Biochemist: The target is a bacterial SAM-dependent methyltransferase: MMYVEDKESFWENIYLDNDAGWDLGGATPVFERVSEELKVGKVCIVGCGRGYDAIMFAKKGFEVTAIDFADTAIGDLKKMAQENKVYVETLKKNVFDIPHKYYGQYDYVIEQTCFCAINPNRRKEYEEMAFRLLKPNALLIGLWFPLDKSKLDDGPPYGVSEKELKIFFSERWDKEKEEFPSDSIATRKNREKLIVFKKINRFDL

The starting minibinder is: NRLIDRIMDAFIRWYLSVRRRLRRLLRRLEENGGSPEAIRAVRRAMRALRRLARRFFRAMERLDRASR

The two are predicted to dock like this:
């Protein structure tokens, strides 16, 4: 069943109306900290928005691919990349339509506010997408939000639960890290959890 | 189908406009101590709007299939 957020124009109109409530206006403090703990590598940011985190990772020497459905978001990211003299590979695509050439390429997939933004009936497809992008034993690094809302309530954002995450990210994944970050932005503190899932090598087909 | 896409895009613009206004009303009620009943009523309206959108898209999917 198609939802309004499955349409590109839904997201583009939110950006054109300057109504992107998820947009932090800067890099995510939690990801800034996490990036310092990671070995430099290839990172894919799904649902990257205007791309503040993409620029942050690129400045630290990561090879960045940033994916978003909205033209305005990708355009703003390109401008920022040029201004900051960094390269970010941009992909204007639905995360469910990523070309096969990107499969198995990434050491890290970064998740923030993409899982809660998609049609909830497609959350299993999201898990498959993340699995296919990652190298064996590579990491899905997520700030899973909002934990204080049901997915049945009005969205997006659609609520996320740890129980649901266990169902989707199960036998093909190991949970490497789990915390309520002390450095979450004020409006998200205790409503998001940093959970890092590792792709299990034995299920790589 | 270009016409179906234009109809859906027009609906999306209308939907976002109404949703934004309802969210603004809800925020105002929450910030100014609005009655629990008023807050529940706005939340019911937002759910009704969401259900309307799902029905509309379902109908447009059927139309698109029938017009191929």
């Amino acid at each position: 069943m198609m939802y309004v957020e499955d349409k590109e124009s839904f997201w583009e109109n939110i950006y054109l109306d300057n109504d992107a409530g998820w947009d932090l206006g800067g890099a995510t403090p939690v990801f800034e900290r996490v990036s310092e703990e990671l070995k430099v590598g290839k990172v894919c940011i799904v649902g990257c928005g205007r791309g503040y985190d993409a620029i942050m990772f690129a400045k630290k020497g990561f090879e960045v691919t940033a994916i978003d459905f909205a033209d305005t978001a990708i355009g703003d990211l390109k401008k920022m990349a040029q201004e900051n003299k960094v390269y970010v590979e941009t992909l204007k695509k639905n995360v469910f339509d990523i070309p096969h050439k990107y499969y198995g390429q990434y050491d890290y997939v970064i998740e923030q506010t993409c899982f809660c933004a998609i049609n909830p009936n497609r959350r299993k497809e999201y898990e498959e997408m993340a699995f296919r992008l990652l190298k064996p034993n590579a990491l899905l690094i997520g700030l899973w939000f909002p934990l204080d809302k049901s997915k049945l309530d009005d969205g997006p954002p659609y609520g996320v639960s740890e129980k649901e995450l266990k169902i989707f990210f199960s036998e093909r994944w190991d949970k490497e890290k789990e915390e309520f970050p002390s450095d979450s932005i004020a409006t998200r503190k205790n409503r998001e959890k940093l959970i890092v899932f590792k792709k299990i090598n034995r299920f790589d087909l | 189908n270009r016409l179906i896409d234009r109809i859906m895009d027009a609906f999306i613009r209308w939907y976002l406009s109404v949703r934004r206004r309802l969210r603004r009303l809800l925020r105002r009620l929450e910030e100014n101590g609005g009655s629990p009943e008023a807050i529940r009523a706005v939340r019911r309206a937002m759910r009704a709007l969401r259900r309307l959108a799902r029905r509309f898209f379902r109908a447009m999917e059927r139309l698109d299939r029938a017009s191929r």

Structural biologist: Every structure here, and every verdict on binding, is computed rather than measured.

Biochemist: Consider Y15→I/R50→H in the binder. Does it raise, lower or preserve binding?

Structural biologist: It lowers predicted binding. Helix 1 loses an aromatic ring and helix 2 a long, positive side chain. Neither this design nor the start can be placed reliably on the target, so contacts offer no explanation. The start remains our baseline, the best design so far.

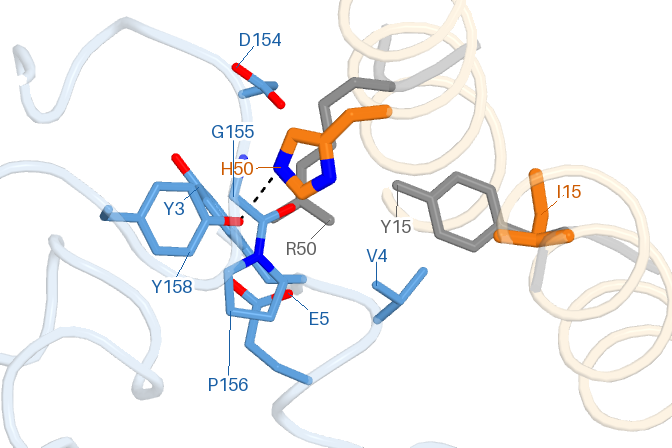
Binder swaps Y15→I/R50→H, with old side chains gray, new ones orange, and target residues including V4, E5 and Y158 blue. Dashes in these pictures mark polar contacts in a single prediction; the discussion ignores those that don't recur across predictions.

Biochemist: What does R50→Y do to binding?

Structural biologist: Nothing notable; predicted binding holds steady. An aromatic ring replaces the charge on helix 2, but how the binder docks is still uncertain. We keep R50.

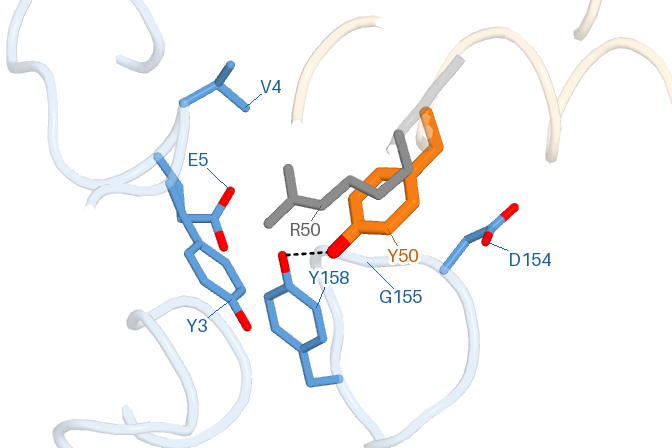
R50→Y with nearby target residues, including E5, D154 and Y158.

Biochemist: So if I introduce D9→I, does binding go down?

Structural biologist: Yes, it is predicted to drop. A helix 1 carboxylate becomes a branched hydrocarbon that cannot hydrogen-bond. Without a dependable model of the complex I can't name a lost partner. D9 stays.

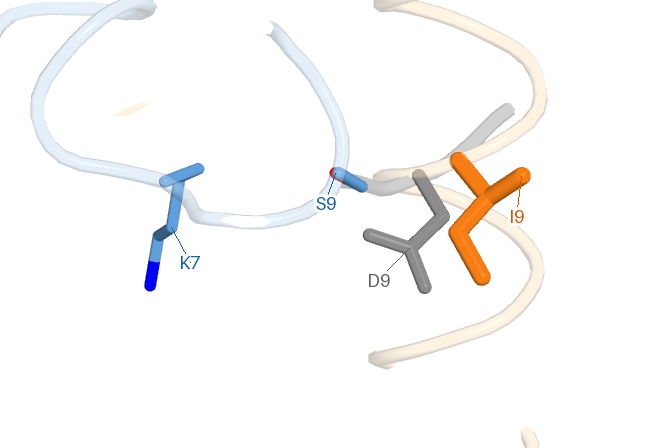
D9→I beside target K7 and S9.

Biochemist: Suppose someone swaps in E61→M. Is that an upgrade?

Structural biologist: No, more of a wash in the prediction. Trading an acid for a flexible, nonpolar chain late in helix 2 leaves the docking unresolved, and the swap is set aside.

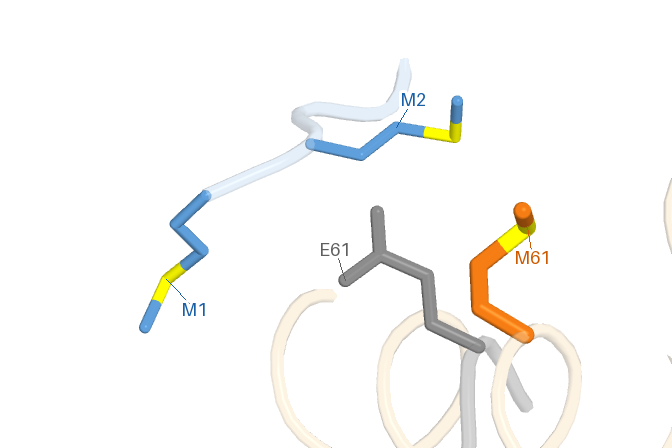
E61→M beside target M1 and M2.

Biochemist: Is S67→T better, worse or the same as the baseline?

Structural biologist: About the same, as modelled. It adds a methyl group at the end of helix 2, and neither version has a well-defined placement. The baseline is unchanged.

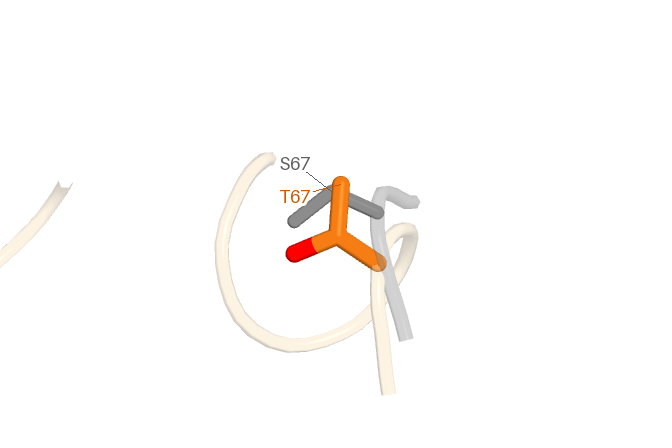
S67→T, with no target residue close enough to draw.

Biochemist: Consider R54→D. Does it raise, lower or preserve binding?

Structural biologist: It raises predicted binding, and a credible complex now emerges. Yet D54, on helix 2, only grazes target Y3, which hardly explains the gain. Reversing a charge might ease repulsion among this helix's many arginines, but that is an inference. This design becomes the baseline.

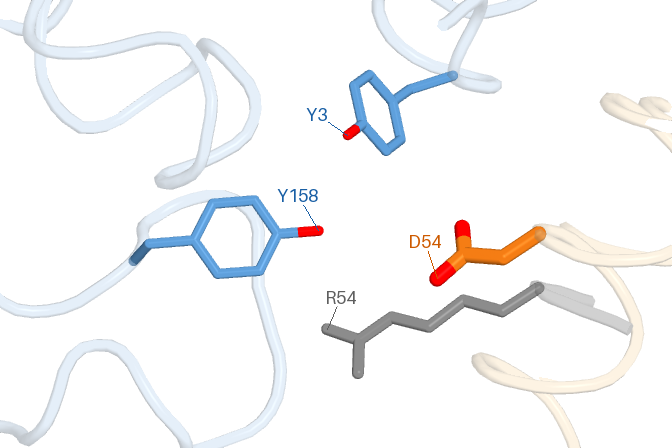
R54→D near target Y3 and Y158.

Biochemist: So if I now introduce R50→H alone, does binding go down?

Structural biologist: Yes, computed binding drops. In the baseline, R50 forms a salt bridge with target E5 and a hydrogen bond to target Y158; with histidine, the docking turns uncertain again. Shorter and mostly neutral, histidine probably cannot replace those interactions. Tyrosine's neutral result comes from a binder with no settled interface to lose. R50 stays.

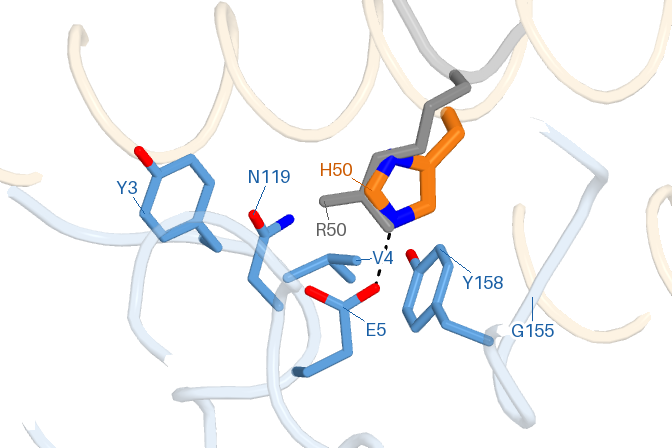
R50→H with target residues including E5, N119 and Y158.

Biochemist: Suppose someone swaps in D9→T. Is that an upgrade?

Structural biologist: No, a predicted downgrade. The binder's D9 hydrogen-bonds to the target's S9, whereas the threonine design has no reliable placement. Threonine and isoleucine both remove the charge and branch close to the backbone, which helices tend to dislike. Either effect could explain both losses, and we keep the aspartate.

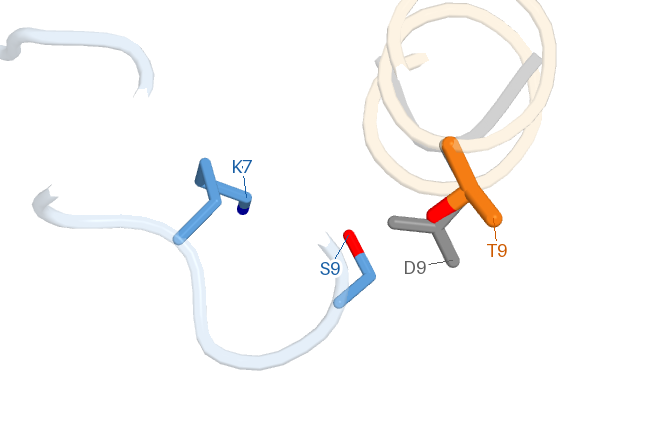
D9→T beside target K7 and S9.

Biochemist: Is M46→Q better, worse or the same as the baseline?

Structural biologist: Better, by the prediction. Both side chains rest against target D154 from helix 2. A polar amide plausibly makes a better neighbor for that carboxylate than a greasy methionine, although no new hydrogen bond appears. Q46 joins D54 in the baseline.

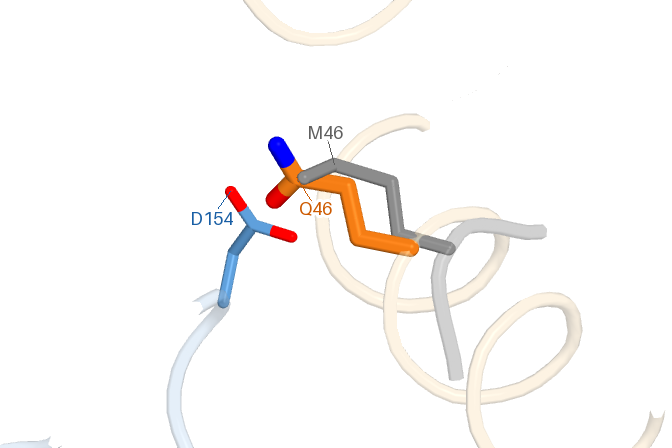
M46→Q beside target D154.

Biochemist: Consider R20→G/Q46→I. Does it raise, lower or preserve binding?

Structural biologist: It lowers predicted binding sharply, and the complex is no longer well defined. Glycine removes the salt bridge from binder R20 to target D17 and may loosen helix 1. Isoleucine puts hydrocarbon where glutamine meets target D154. I can't divide the blame between them, and neither is kept.

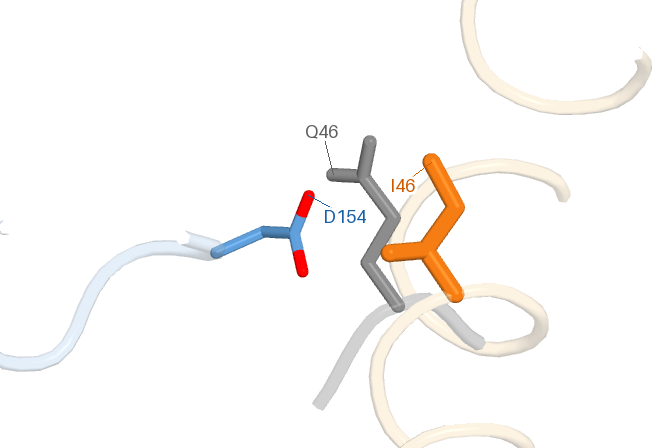
The Q46→I swap beside target D154.

Biochemist: What does R21→K do to binding?

Structural biologist: Nothing notable in the model. This helix 1 position keeps its positive charge, and neither side chain has a lasting contact with the target, so there seems little to gain or lose. R21 stays.

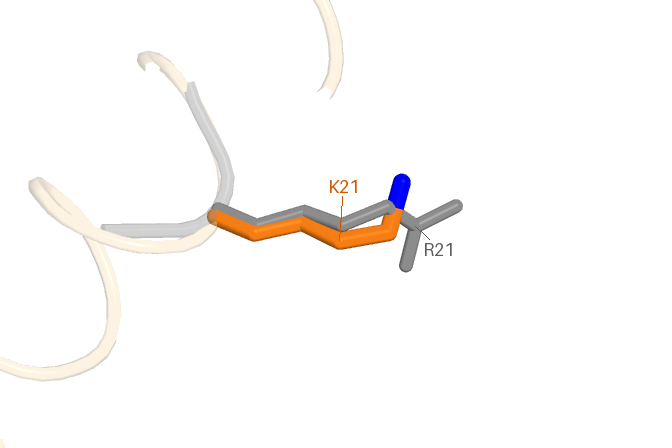
R21→K, with no target residue near enough to show.

Biochemist: So if I introduce I12→V/A53→S, does binding go down?

Structural biologist: No, it is predicted to go up. On helix 1, valine lies against target K7 and F10, as isoleucine does. On helix 2, serine only brushes target V4, like alanine. The new contacts are elsewhere: binder Y15 meets target V4, and binder D54 settles against target Y3. Perhaps the smaller valine lets the helices seat more closely, but neither swap is tested alone. Both enter the baseline.

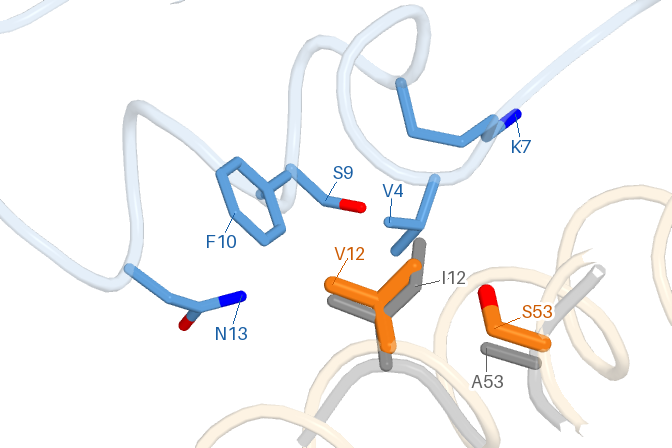
I12→V/A53→S with target V4, K7, S9, F10 and N13.

Biochemist: Suppose someone swaps in M8→Q. Is that an upgrade?

Structural biologist: Yes, a computed upgrade. Methionine on helix 1 leans on target M2, while glutamine lies along target K7 and hydrogen-bonds to it. Binder D5 also gains a salt bridge to that lysine, though binder E61 loses touch with target M1. Giving the lysine's charged tip oxygen partners seems to outweigh the lost packing. Q8 is carried forward.

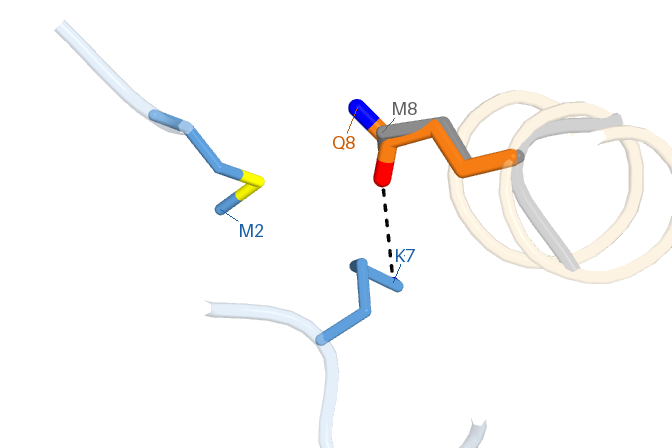
M8→Q with target M2 and K7.

Biochemist: Is R19→Q better, worse or the same as the baseline?

Structural biologist: About the same in predicted binding. Both residues reach from helix 1 to hydrogen-bond with the backbone of target G155. Glutamine adds a hydrogen bond to target D154, and binder R20 gains a salt bridge with target D19. Losing a positive charge near those acids may cancel the gains. The baseline keeps R19.

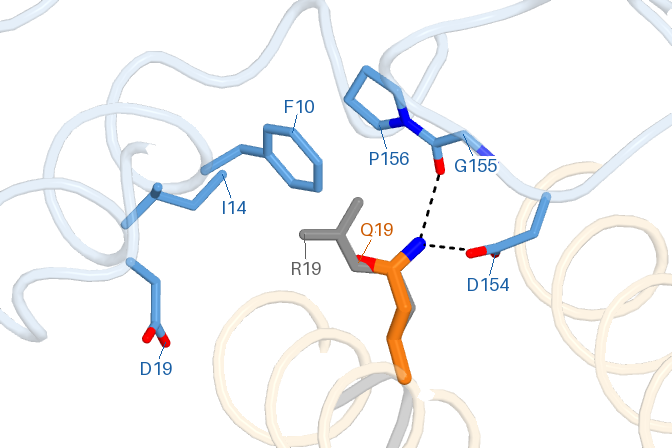
R19→Q with target residues including D19, D154 and G155.

Biochemist: Consider R58→A. Does it raise, lower or preserve binding?

Structural biologist: It preserves modelled binding. Alanine on helix 2 still touches target M1, as arginine does, which suggests this contact needs neither length nor charge. With no clear gain, R58 stays.

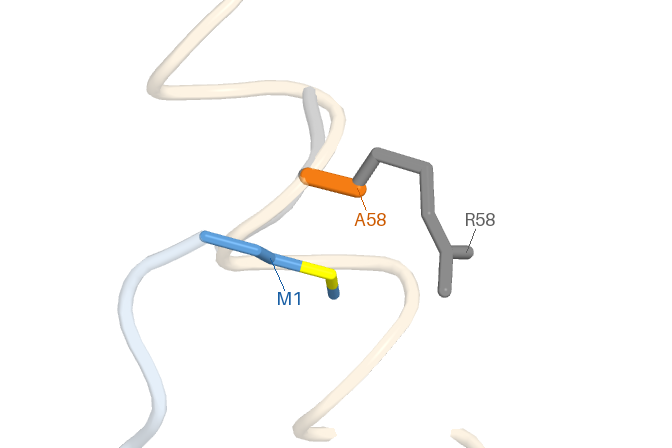
R58→A beside target M1.

Biochemist: What does F57→W do to binding?

Structural biologist: It weakens predicted binding. Either ring, projecting from helix 2, nestles against target M2, Y3, V4 and K7. With tryptophan, binder E61 picks up target M1 and M2, but target K7 loses its salt bridges to binder D5 and D9 and its packing with Q8. The larger ring probably disturbs the arrangement around that lysine, so we keep phenylalanine.

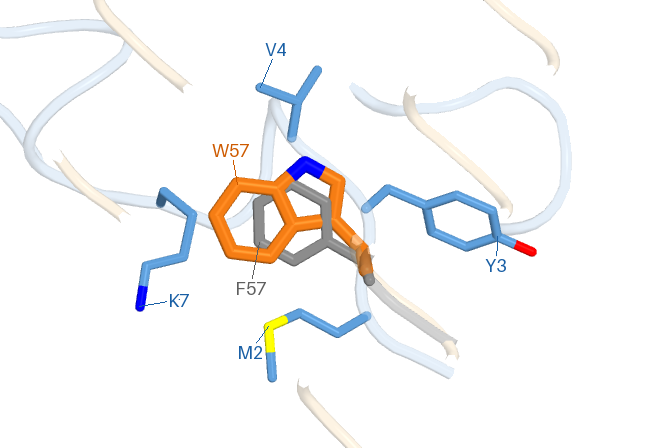
F57→W with target M2, Y3, V4 and K7.

Biochemist: So if I introduce Y15→L, does binding go down?

Structural biologist: Yes, it is expected to drop. Tyrosine spans target V4 and F10, while leucine reaches only V4. Being hydrophobic appears insufficient without the ring's reach. The earlier design with isoleucine here agrees, though it also changes position 50. Y15 stays.

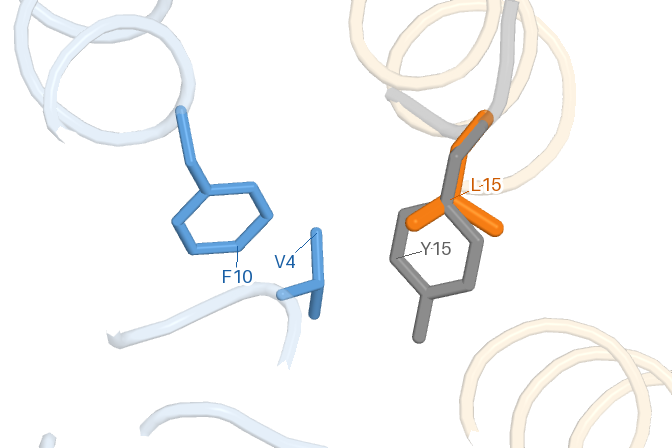
Y15→L with target V4 and F10.

Biochemist: Suppose someone swaps in V12→M/L16→E. Is that an upgrade?

Structural biologist: No, a large predicted downgrade. Methionine keeps valine's contacts with target K7, S9 and F10 and adds V4. A turn along helix 1, leucine covers target F10 and I14, but glutamate retains only F10. The binder also loses the links from D5 to target K7, D9 to target S9 and Y15 to target F10.

New contacts from binder R23, R47 and D54 to target D154, L152 and N119, respectively, don't compensate. A charge against a hydrophobic patch is probably costly, and the longer methionine may shift the helix, but their effects can't be separated. Neither is kept.

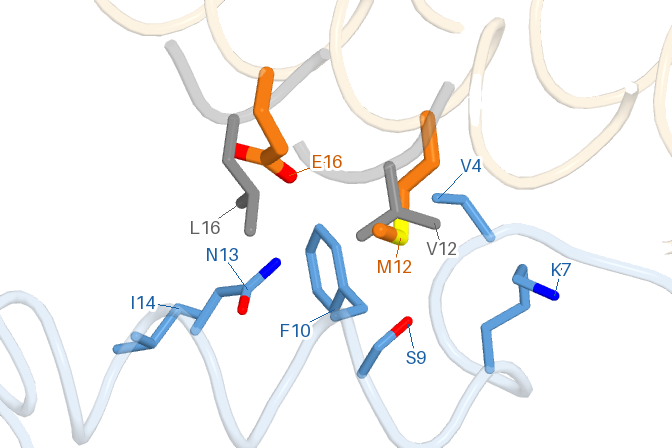
V12→M/L16→E with target V4, K7, S9, F10, N13 and I14.

Biochemist: Which design is best overall?

Structural biologist: The one carrying M8→Q/I12→V/M46→Q/A53→S/R54→D. It is predicted to bind far better than the start, with a confidently modelled interface: NRLIDRIQDAFVRWYLSVRRRLRRLLRRLEENGGSPEAIRAVRRAQRALRRLSDRFFRAMERLDRASR

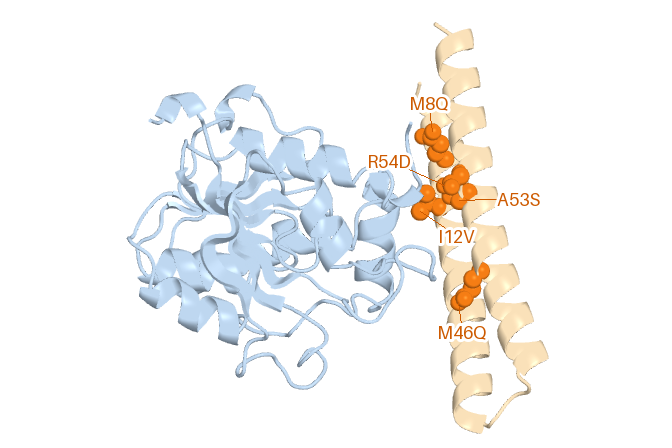
The whole final complex, with the target pale blue, the binder pale orange and side chains that differ from the start as orange spheres.

Biochemist: What does this target want from a binder?

Structural biologist: The predictions favor a closely fitted hydrophobic center. Binder V12, Y15 and L16 gather around target F10, while F57 lies against the target's N-terminal stretch. That suggests a compact nonpolar residue at 12, an aromatic at 15, an aliphatic at 16 and phenylalanine rather than tryptophan at 57.

Around that center, they favor matched polar partners. Acids at binder positions 5 and 9 and an amide at 8 hold target K7, while binder R13 hydrogen-bonds to target N13. Arginines at 20 and 23 pair with target D17 and D154, and either arginine or glutamine at 19 serves the backbone of target G155. On helix 2, they prefer glutamine at 46, aspartate at 54 and arginine at 50, which in the final model hydrogen-bonds to the backbone of target K151 and rests on target Y158.

Binder positions 21 and 58 tolerate the swaps tried. The predictions argue against removing the acid at 9, the ring at 15 or the docked arginine at 50, and against crowding target K7. Less certainly, since the evidence comes from paired swaps, they also disfavor a charge at 16 and glycine at 20.